The starting design is a 123-residue nanobody (VHH) that sits against a helix near the start of its target, the NIF system FeS cluster assembly NifU N-terminal domain-containing protein from Trichococcus. All structures and binding changes described here are computed from predicted interfaces, not measured.

Target sequence: MEKKDLELILANFGPKKEFIGDGYFRIRDKGNEHYEIAYLVSACCGTTNYFPQIAVHVEGDKVVPDSVLDLVSNPAKMLSYSPETSAVMEQELDKLCEKFLAVKNLKAGSTGTPD

Starting design: EVQLVESGGGLVKPGGSLRLSCAASGFISSFSYTAWFRQAPGKEREFVSAILRYGLTFYARSVKGRFTISRDNAKNSLYLQMNSLRAEDTAVYYCAATYRGGPLRDPESYDYWGQGTLVTVSS

Modelled complex:
Amino acid sequence: MEKKDLELILANFGPKKEFIGDGYFRIRDKGNEHYEIAYLVSACCGTTNYFPQIAVHVEGDKVVPDSVLDLVSNPAKMLSYSPETSAVMEQELDKLCEKFLAVKNLKAGSTGTPD
Amino acid sequence: EVQLVESGGGLVKPGGSLRLSCAASGFISSFSYTAWFRQAPGKEREFVSAILRYGLTFYARSVKGRFTISRDNAKNSLYLQMNSLRAEDTAVYYCAATYRGGPLRDPESYDYWGQGTLVTVSS
């Protein structure tokens, strides 16, 4: 995930979850260049579960995944960034990024005005 | 407490140029994004342009190619360079900012607003 894609998501999604298609989309600015990016799906009794929520921070020109929380997959995923988990977490972040951009028809490299 | 103060409005002929400034009392680099909005008489406040923390810019379709948003973190200021001005650009221009984020074209995403500066484009 590139910093430009993070800014496209920030420009088009908010801290309150938004239902689009079959799930909820949310991004929160946590301060100090930390963000939480979440896709949530309906669960029992009007609740939602993370599928996933990824915490990130910006370091230079990079967006670094700090944690991945997926409470829907079997088995569930609860990952923290390390040399052993970095590739899987970066793949999960890229998939989540593409999901956010696709659901509002945003293109990577766009200046934020989808037609 | 964050304060935003616009300046640089005035009367200009069609085809002319104007540069608006917005001075911030806090660190302007700490906002998720900062933006310009405008409100013409009898119309709702509309999005003009935004610049995000890391420099990505957005423009309303009606101003793209004519207006340029910029930020000077050292001067703690946001700018709007307006070129090729038209009569329909006549409005009160507002500076706005948010720490929270949200859809940047929605005025409800912004927590801090300036008082506005009037731009009149007239023959």
């Amino acid at each position: 995930m590139e910093k430009k894609d993070l800014e496209l998501i920030l420009a088009n999604f908010g801290p309150k979850k938004e239902f689009i298609g079959d799930g909820y989309f949310r991004i929160r600015d946590k301060g100090n260049e930390h963000y939480e990016i979440a896709y949530l799906v309906s669960a029992c009794c009007g609740t939602t579960n993370y599928f996933p929520q990824i915490a990130v921070h910006v370091e230079g020109d990079k967006v670094v995944p700090d944690s991945v929380l997926d409470l829907v997959s079997n088995p569930a995923k609860m990952l923290s960034y390390s040399p052993e988990t970095s590739a899987v977490m970066e793949q999960e972040l890229d998939k989540l990024c593409e999901k956010f951009l696709a659901v509002k028809n945003l293109k990577a490299g766009s200046t934020g005005t989808p037609d | 407490e964050v304060q935003l103060v616009e300046s640089g409005g005035g009367l200009v002929k069609p085809g002319g140029s104007l540069r608006l400034s917005c001075a911030a009392s806090g660190f302007i680099s700490s906002f998720s994004y900062t933006a310009w909005f405008r409100q013409a008489p009898g119309k709702e406040r509309e999005f003009v342009s935004a610049i995000l923390r890391y420099g990505l810019t957005f423009y309303a379709r009606s101003v793209k190619g004519r207006f340029t948003i910029s930020r000077d973190n050292a001067k703690n200021s946001l700018y709007l360079q307006m070129n090729s001005l038209r009569a329909e650009d006549t409005a009160v221009y507002y500076c706005a900012a948010t720490y929270r984020g949200g859809p940047l074209r929605d005025p409800e995403s912004y927590d801090y607003w300036g008082q506005g500066t009037l731009v009149t484009v007239s023959s």

Numbering is sequential along each chain, not an antibody scheme. CDR2 supplies most of the interface: binder Leu52, Arg53, Tyr54 and Leu56 gather around Glu7 of the target helix, while binder Phe58 lies against target Leu8, Ala11 and Gly112. Leu104 in CDR3 also meets target Ala11. Away from the helix, Ser32 in CDR1 hydrogen-bonds to target Asp29, and framework Arg61 forms a salt bridge with target Asp115.

Each round makes one substitution in the current lead, the best design so far, and is judged against that lead.

## Round 1: F58Q

Glutamine replaces binder Phe58, the CDR2 residue resting against target Leu8, Ala11 and Gly112. The substitution is predicted to impair binding. The variant cannot be placed reliably, so its contacts are unknown, but a polar amide is probably a poor partner for this nonpolar patch.

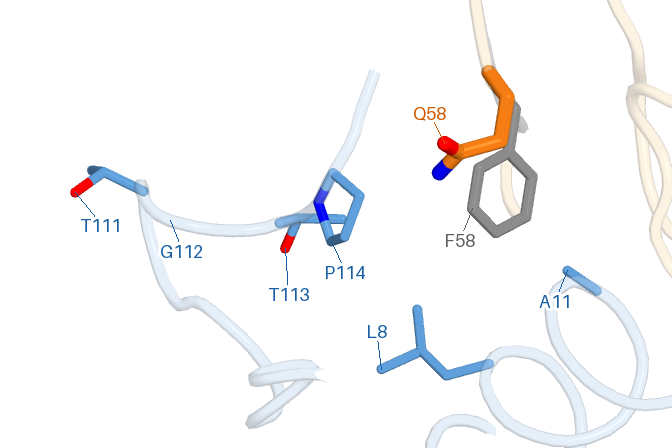
F58Q beside target Leu8, Ala11 and Gly112, with the old side chain in gray, the new one in orange and target residues in blue. In every panel, a dashed line is a polar contact in that particular model; the text counts only contacts that most of the models share.

## Round 2: Y54S

Tyr54 in CDR2 lies against target Lys3, Glu7, Glu33 and Val58. It hydrogen-bonds to Glu33 and Tyr35 and, through its backbone, to Glu7. Serine here is predicted to impair binding. No dependable structure emerges; serine keeps a hydroxyl but is likely too short to span the same residues.

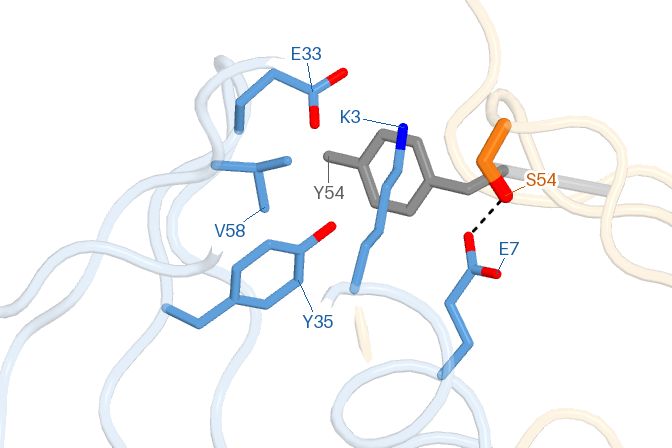
Y54S among target Lys3, Glu7, Glu33, Tyr35 and Val58.

## Round 3: L56N

Binder Leu56, also in CDR2, touches target Glu7 and Leu8 and makes a backbone hydrogen bond to Glu7. Exchanging it for asparagine is predicted to impair binding, and the new geometry is uncertain. Asparagine is close to leucine in size but polar, which suggests that this position prefers a hydrocarbon side chain.

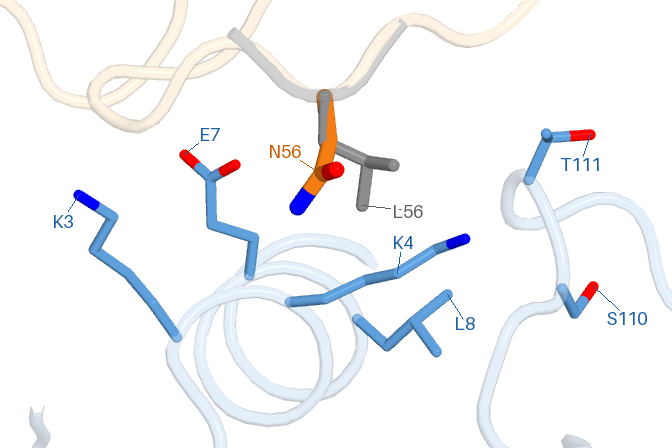
L56N overlaid on the lead's pose, near target Glu7, Leu8 and Thr111.

## Round 4: G102T

Gly102 in CDR3 only grazes target Leu10, Ala11 and the loop from Phe13 to Pro15. Threonine in its place is predicted to impair binding. With no trustworthy placement, the cause is conjectural: a branched side chain may crowd the target loop or restrict a backbone shape that glycine allows.

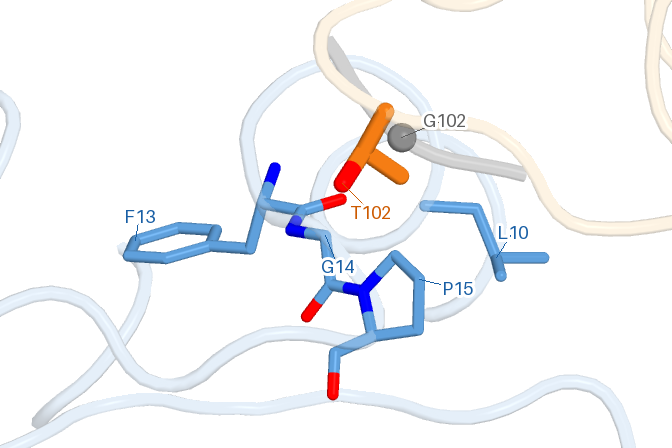
G102T overlaid on the lead's pose, near target Leu10, Phe13, Gly14 and Pro15.

## Round 5: G102V

The same binder glycine, skimming the end of the target helix and the following loop, now becomes valine. This too is predicted to impair binding, again without a reliable structure. Valine resembles threonine in shape but lacks its hydroxyl, so bulk or backbone restriction is a likelier shared cause than polarity.

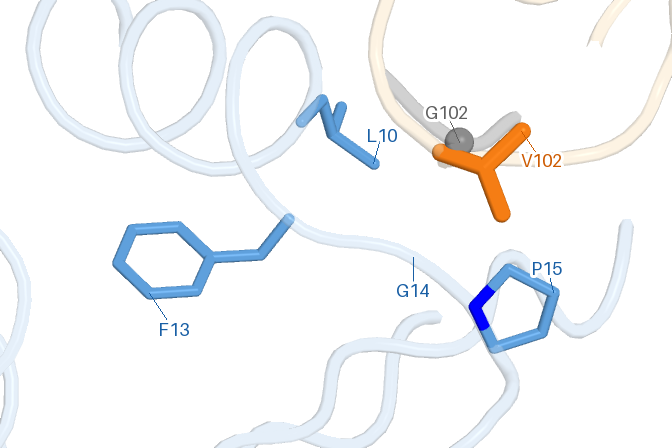
G102V superimposed on the lead's pose, beside target Leu10, Phe13, Gly14 and Pro15.

## Round 6: L52H

Histidine takes the place of CDR2 Leu52, which leans on target Glu7. The change is predicted to impair binding and leaves the variant's position unresolved. A flat, polar ring may fit against the helix less well than leucine, whose hydrocarbon can nestle against even a glutamate's methylene groups.

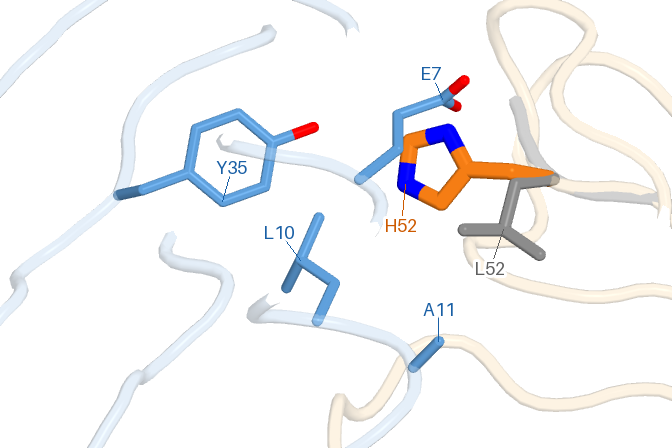
L52H overlaid on the lead's pose, near target Glu7, Leu10, Ala11 and Tyr35.

## Round 7: F58S

Binder Phe58, covering target Leu8, Ala11 and Gly112, is shortened to serine. Like glutamine, serine is predicted to impair binding, and its contacts cannot be assigned. That polar residues of two sizes both fall short suggests that the ring's broad nonpolar face matters.

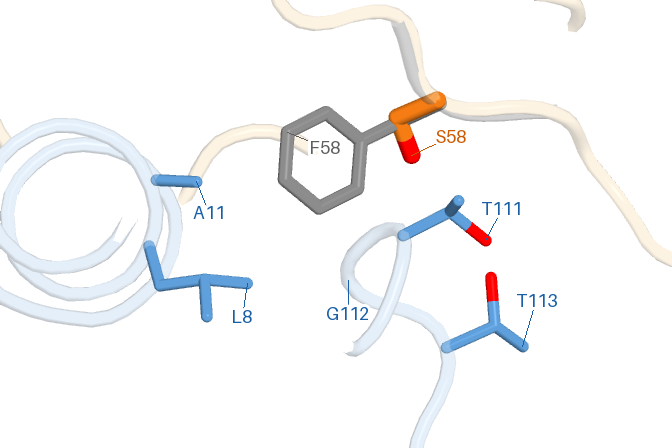
F58S superimposed on the lead's pose, near target Leu8, Ala11 and Gly112.

## Round 8: Y33H

Tyr33 in CDR1 makes only glancing contact with target Leu10. Replacing it with histidine is predicted to improve binding greatly, and this variant becomes the current lead.

His33 sits against target Leu10 and hydrogen-bonds to its backbone. Binder Leu52 gains contact with target Ala11, although binder Ser32 loses its hydrogen bond to target Asp29. The smaller ring probably fits closer to the helix and puts a nitrogen within reach of the main chain.

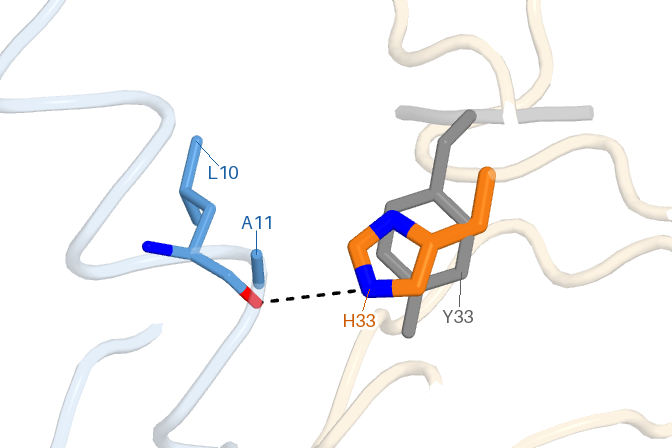
Y33H next to target Leu10 and Ala11.

## Round 9: L56I

Binder Leu56, which contacts target Leu8 and both touches and hydrogen-bonds to Glu7, becomes its isomer isoleucine. The substitution is predicted to impair binding severely. Ile56 meets target Glu7 and Thr111, without the Leu8 contact or the backbone hydrogen bond. Isoleucine branches closer to the main chain, which may disturb how CDR2 sits.

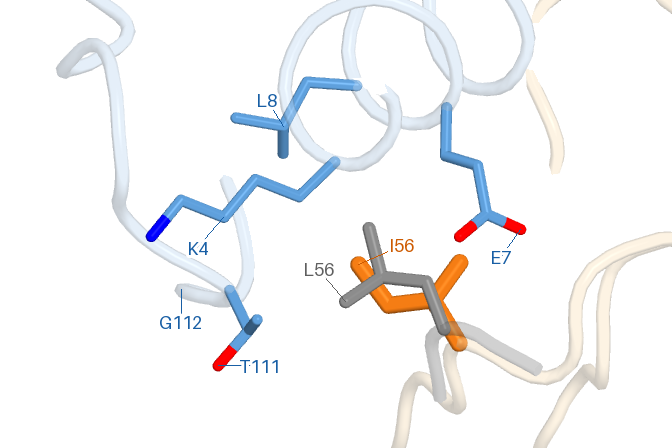
L56I among target Lys4, Glu7, Leu8 and Thr111.

## Round 10: R53H

Arg53 in CDR2 forms a salt bridge with target Asp29, a hydrogen bond to Tyr35 and a backbone hydrogen bond to Glu7. Histidine here is predicted to impair binding sharply. The complex cannot be modelled with confidence, but histidine, shorter and mostly uncharged at neutral pH, is unlikely to preserve the salt bridge.

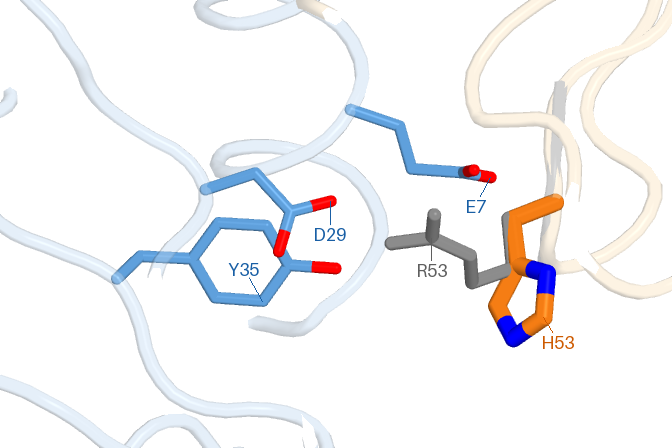
R53H overlaid on the lead's pose, near target Glu7, Asp29 and Tyr35.

## Round 11: F58L

This round puts leucine in place of binder Phe58, over target Leu8, Ala11 and Gly112. It is predicted to impair binding. Leu58 trades those partners for target Thr113, while binder Arg61 adds contact with target Asp115. Taken with glutamine and serine, this implies that nonpolar character alone is insufficient and that the ring's size and shape count.

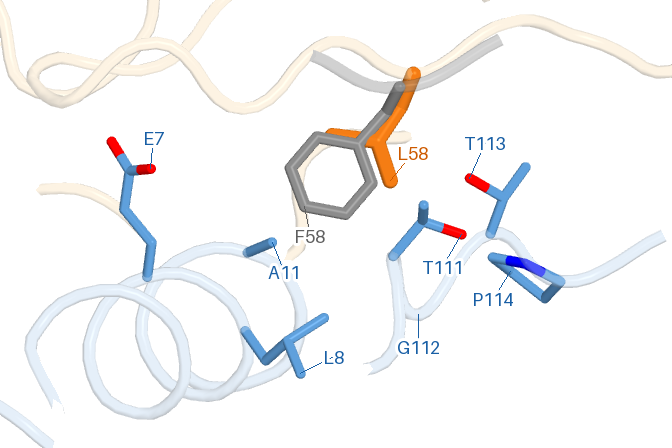
F58L beside target Leu8, Ala11, Gly112 and Thr113.

## Round 12: L104I

Leu104 in CDR3 rests on target Ala11, and their backbones share a hydrogen bond. Isoleucine at this position is predicted to improve binding, so L104I joins Y33H in the current lead.

Ile104 keeps both interactions, and binder Leu52 now also reaches target Leu10. The unchanged local contacts do not explain the gain; a subtle resettling against the helix is one possibility.

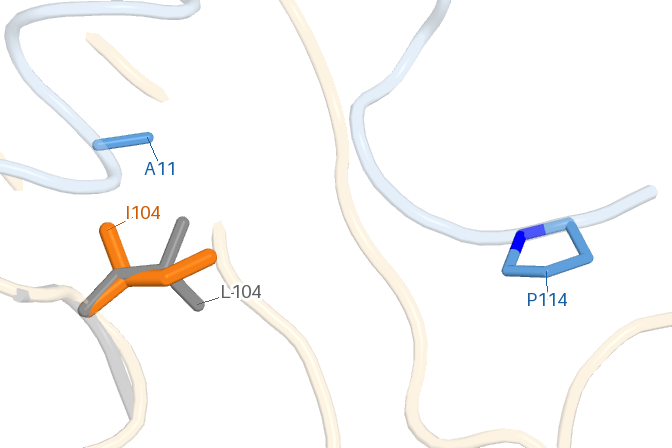
L104I with target Ala11 and Pro114.

## Round 13: Y54S

Serine replaces binder Tyr54 again, now in the updated lead. Here the tyrosine contacts target Lys3, Glu7, Glu33, Tyr35 and Val58, with the same hydrogen bonds as before. The substitution is predicted to impair binding greatly.

Ser54 makes only a hydrogen bond to target Glu7. Binder His33 and Leu52 no longer press against target Leu10, and binder Arg53 loses its backbone bond to Glu7. The tyrosine thus appears to brace its neighbours as well.

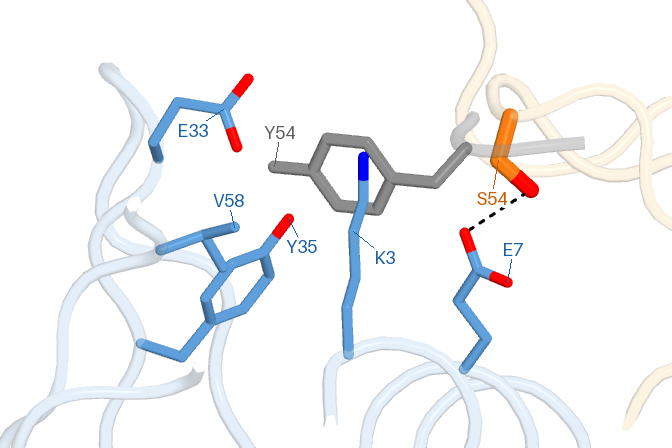
Y54S with target Lys3, Glu7, Glu33, Tyr35 and Val58.

## Round 14: P103S

Pro103 in CDR3 lies against Asn12 of the target helix. A switch to serine is predicted to impair binding strongly. Ser103 merely brushes target Ala11, Asn12 and Phe13. Proline's ring offers a contact surface and stiffens the backbone, and serine probably gives up both benefits.

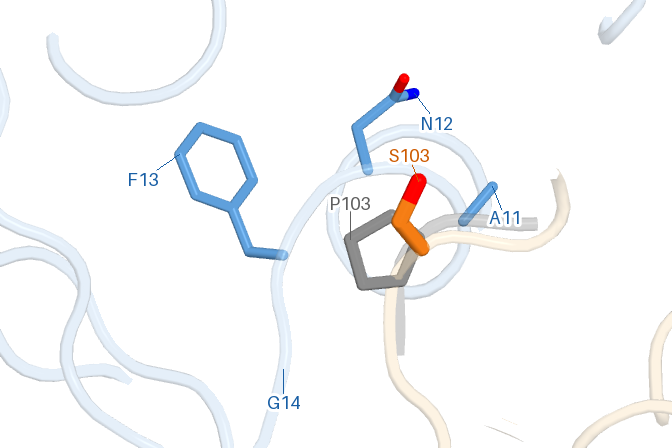
P103S near target Ala11, Asn12, Phe13 and Gly14.

## Round 15: L56I

Isoleucine again replaces binder Leu56, still touching target Glu7 and Leu8, this time with Ile104 present. It is predicted to impair binding, though less severely than in round 9. Ile56 again contacts target Glu7 and Thr111 but keeps the backbone hydrogen bond. That may soften the penalty, and it suggests that side-chain shape matters even when the bond survives.

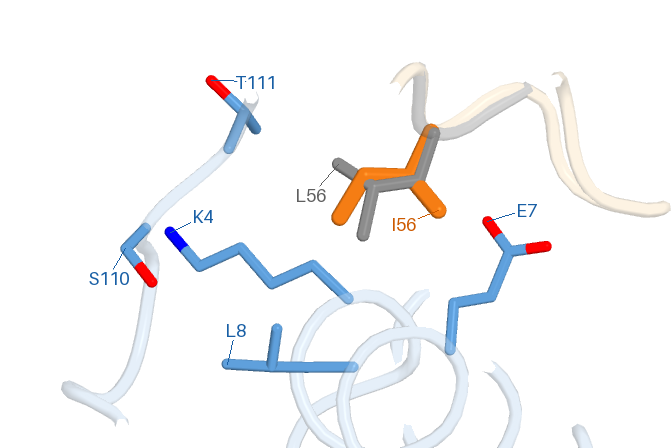
L56I beside target Glu7, Leu8, Ser110 and Thr111.

## Round 16: P103D

Aspartate replaces binder Pro103, the partner of target Asn12. The change is predicted to impair binding by a wide margin, and no reliable arrangement is found. Since neutral serine also fares badly, loss of the proline ring is a simpler explanation than the added charge.

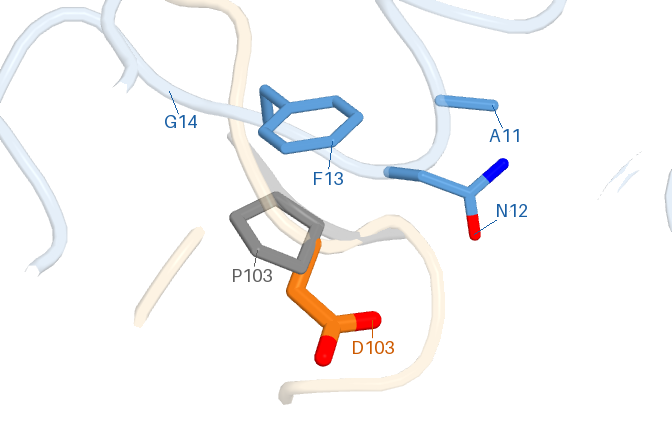
P103D overlaid on the lead's pose, near target Ala11, Asn12, Phe13 and Gly14.

## Round 17: S32L

Ser32 in CDR1, by now only in faint contact with target Asp29, becomes leucine. This substitution is predicted to improve binding and is kept.

Leu32 settles against target Leu10, probably burying more nonpolar surface at little cost, since the serine's hydrogen bond is already gone. Binder Leu56 loses contact with target Leu8, so losing that contact is unlikely by itself to explain the L56I results.

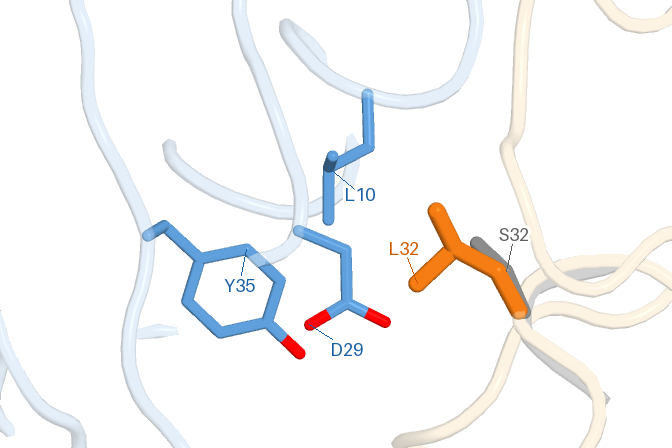
S32L near target Leu10, Asp29 and Tyr35.

## The best design and what the target wants

The best design of the series carries S32L, Y33H and L104I, which together are predicted to improve binding greatly over the start. Its interface is modelled with confidence.

Final design: EVQLVESGGGLVKPGGSLRLSCAASGFISSFLHTAWFRQAPGKEREFVSAILRYGLTFYARSVKGRFTISRDNAKNSLYLQMNSLRAEDTAVYYCAATYRGGPIRDPESYDYWGQGTLVTVSS

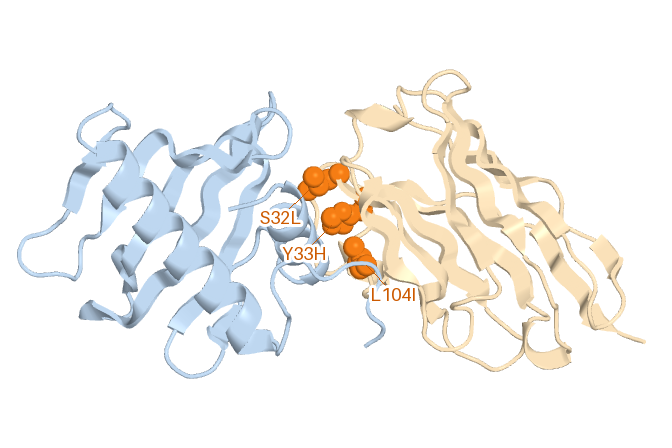
The whole final complex, with the target in pale blue, the binder in pale orange and side chains that differ from the start as orange spheres.

The predictions favor a binder that holds the target helix with all three CDRs. In CDR2, they favor a long, positive arginine at 53 for target Asp29, and a tyrosine at 54 that combines broad contact with hydrogen bonds to target Glu33 and Tyr35. Leucines at 52 and 56 flank target Glu7, which also takes hydrogen bonds from the CDR2 backbone, and phenylalanine at 58 covers target Leu8 and Ala11.

In CDR1, the preferred residues converge on target Leu10: a nonpolar leucine at 32 and a compact histidine at 33 that can bond to the target backbone. In CDR3, the predictions favor glycine at 102, proline at 103 against target Asn12, and isoleucine at 104 against target Ala11.

They argue against polar replacements at binder positions 52, 56 and 58, smaller side chains at 53, 54 and 58, branched residues at 102, and loss of the proline at 103. Even isomers need judging site by site, since changing leucine to isoleucine is predicted to improve binding at 104 and impair it at 56.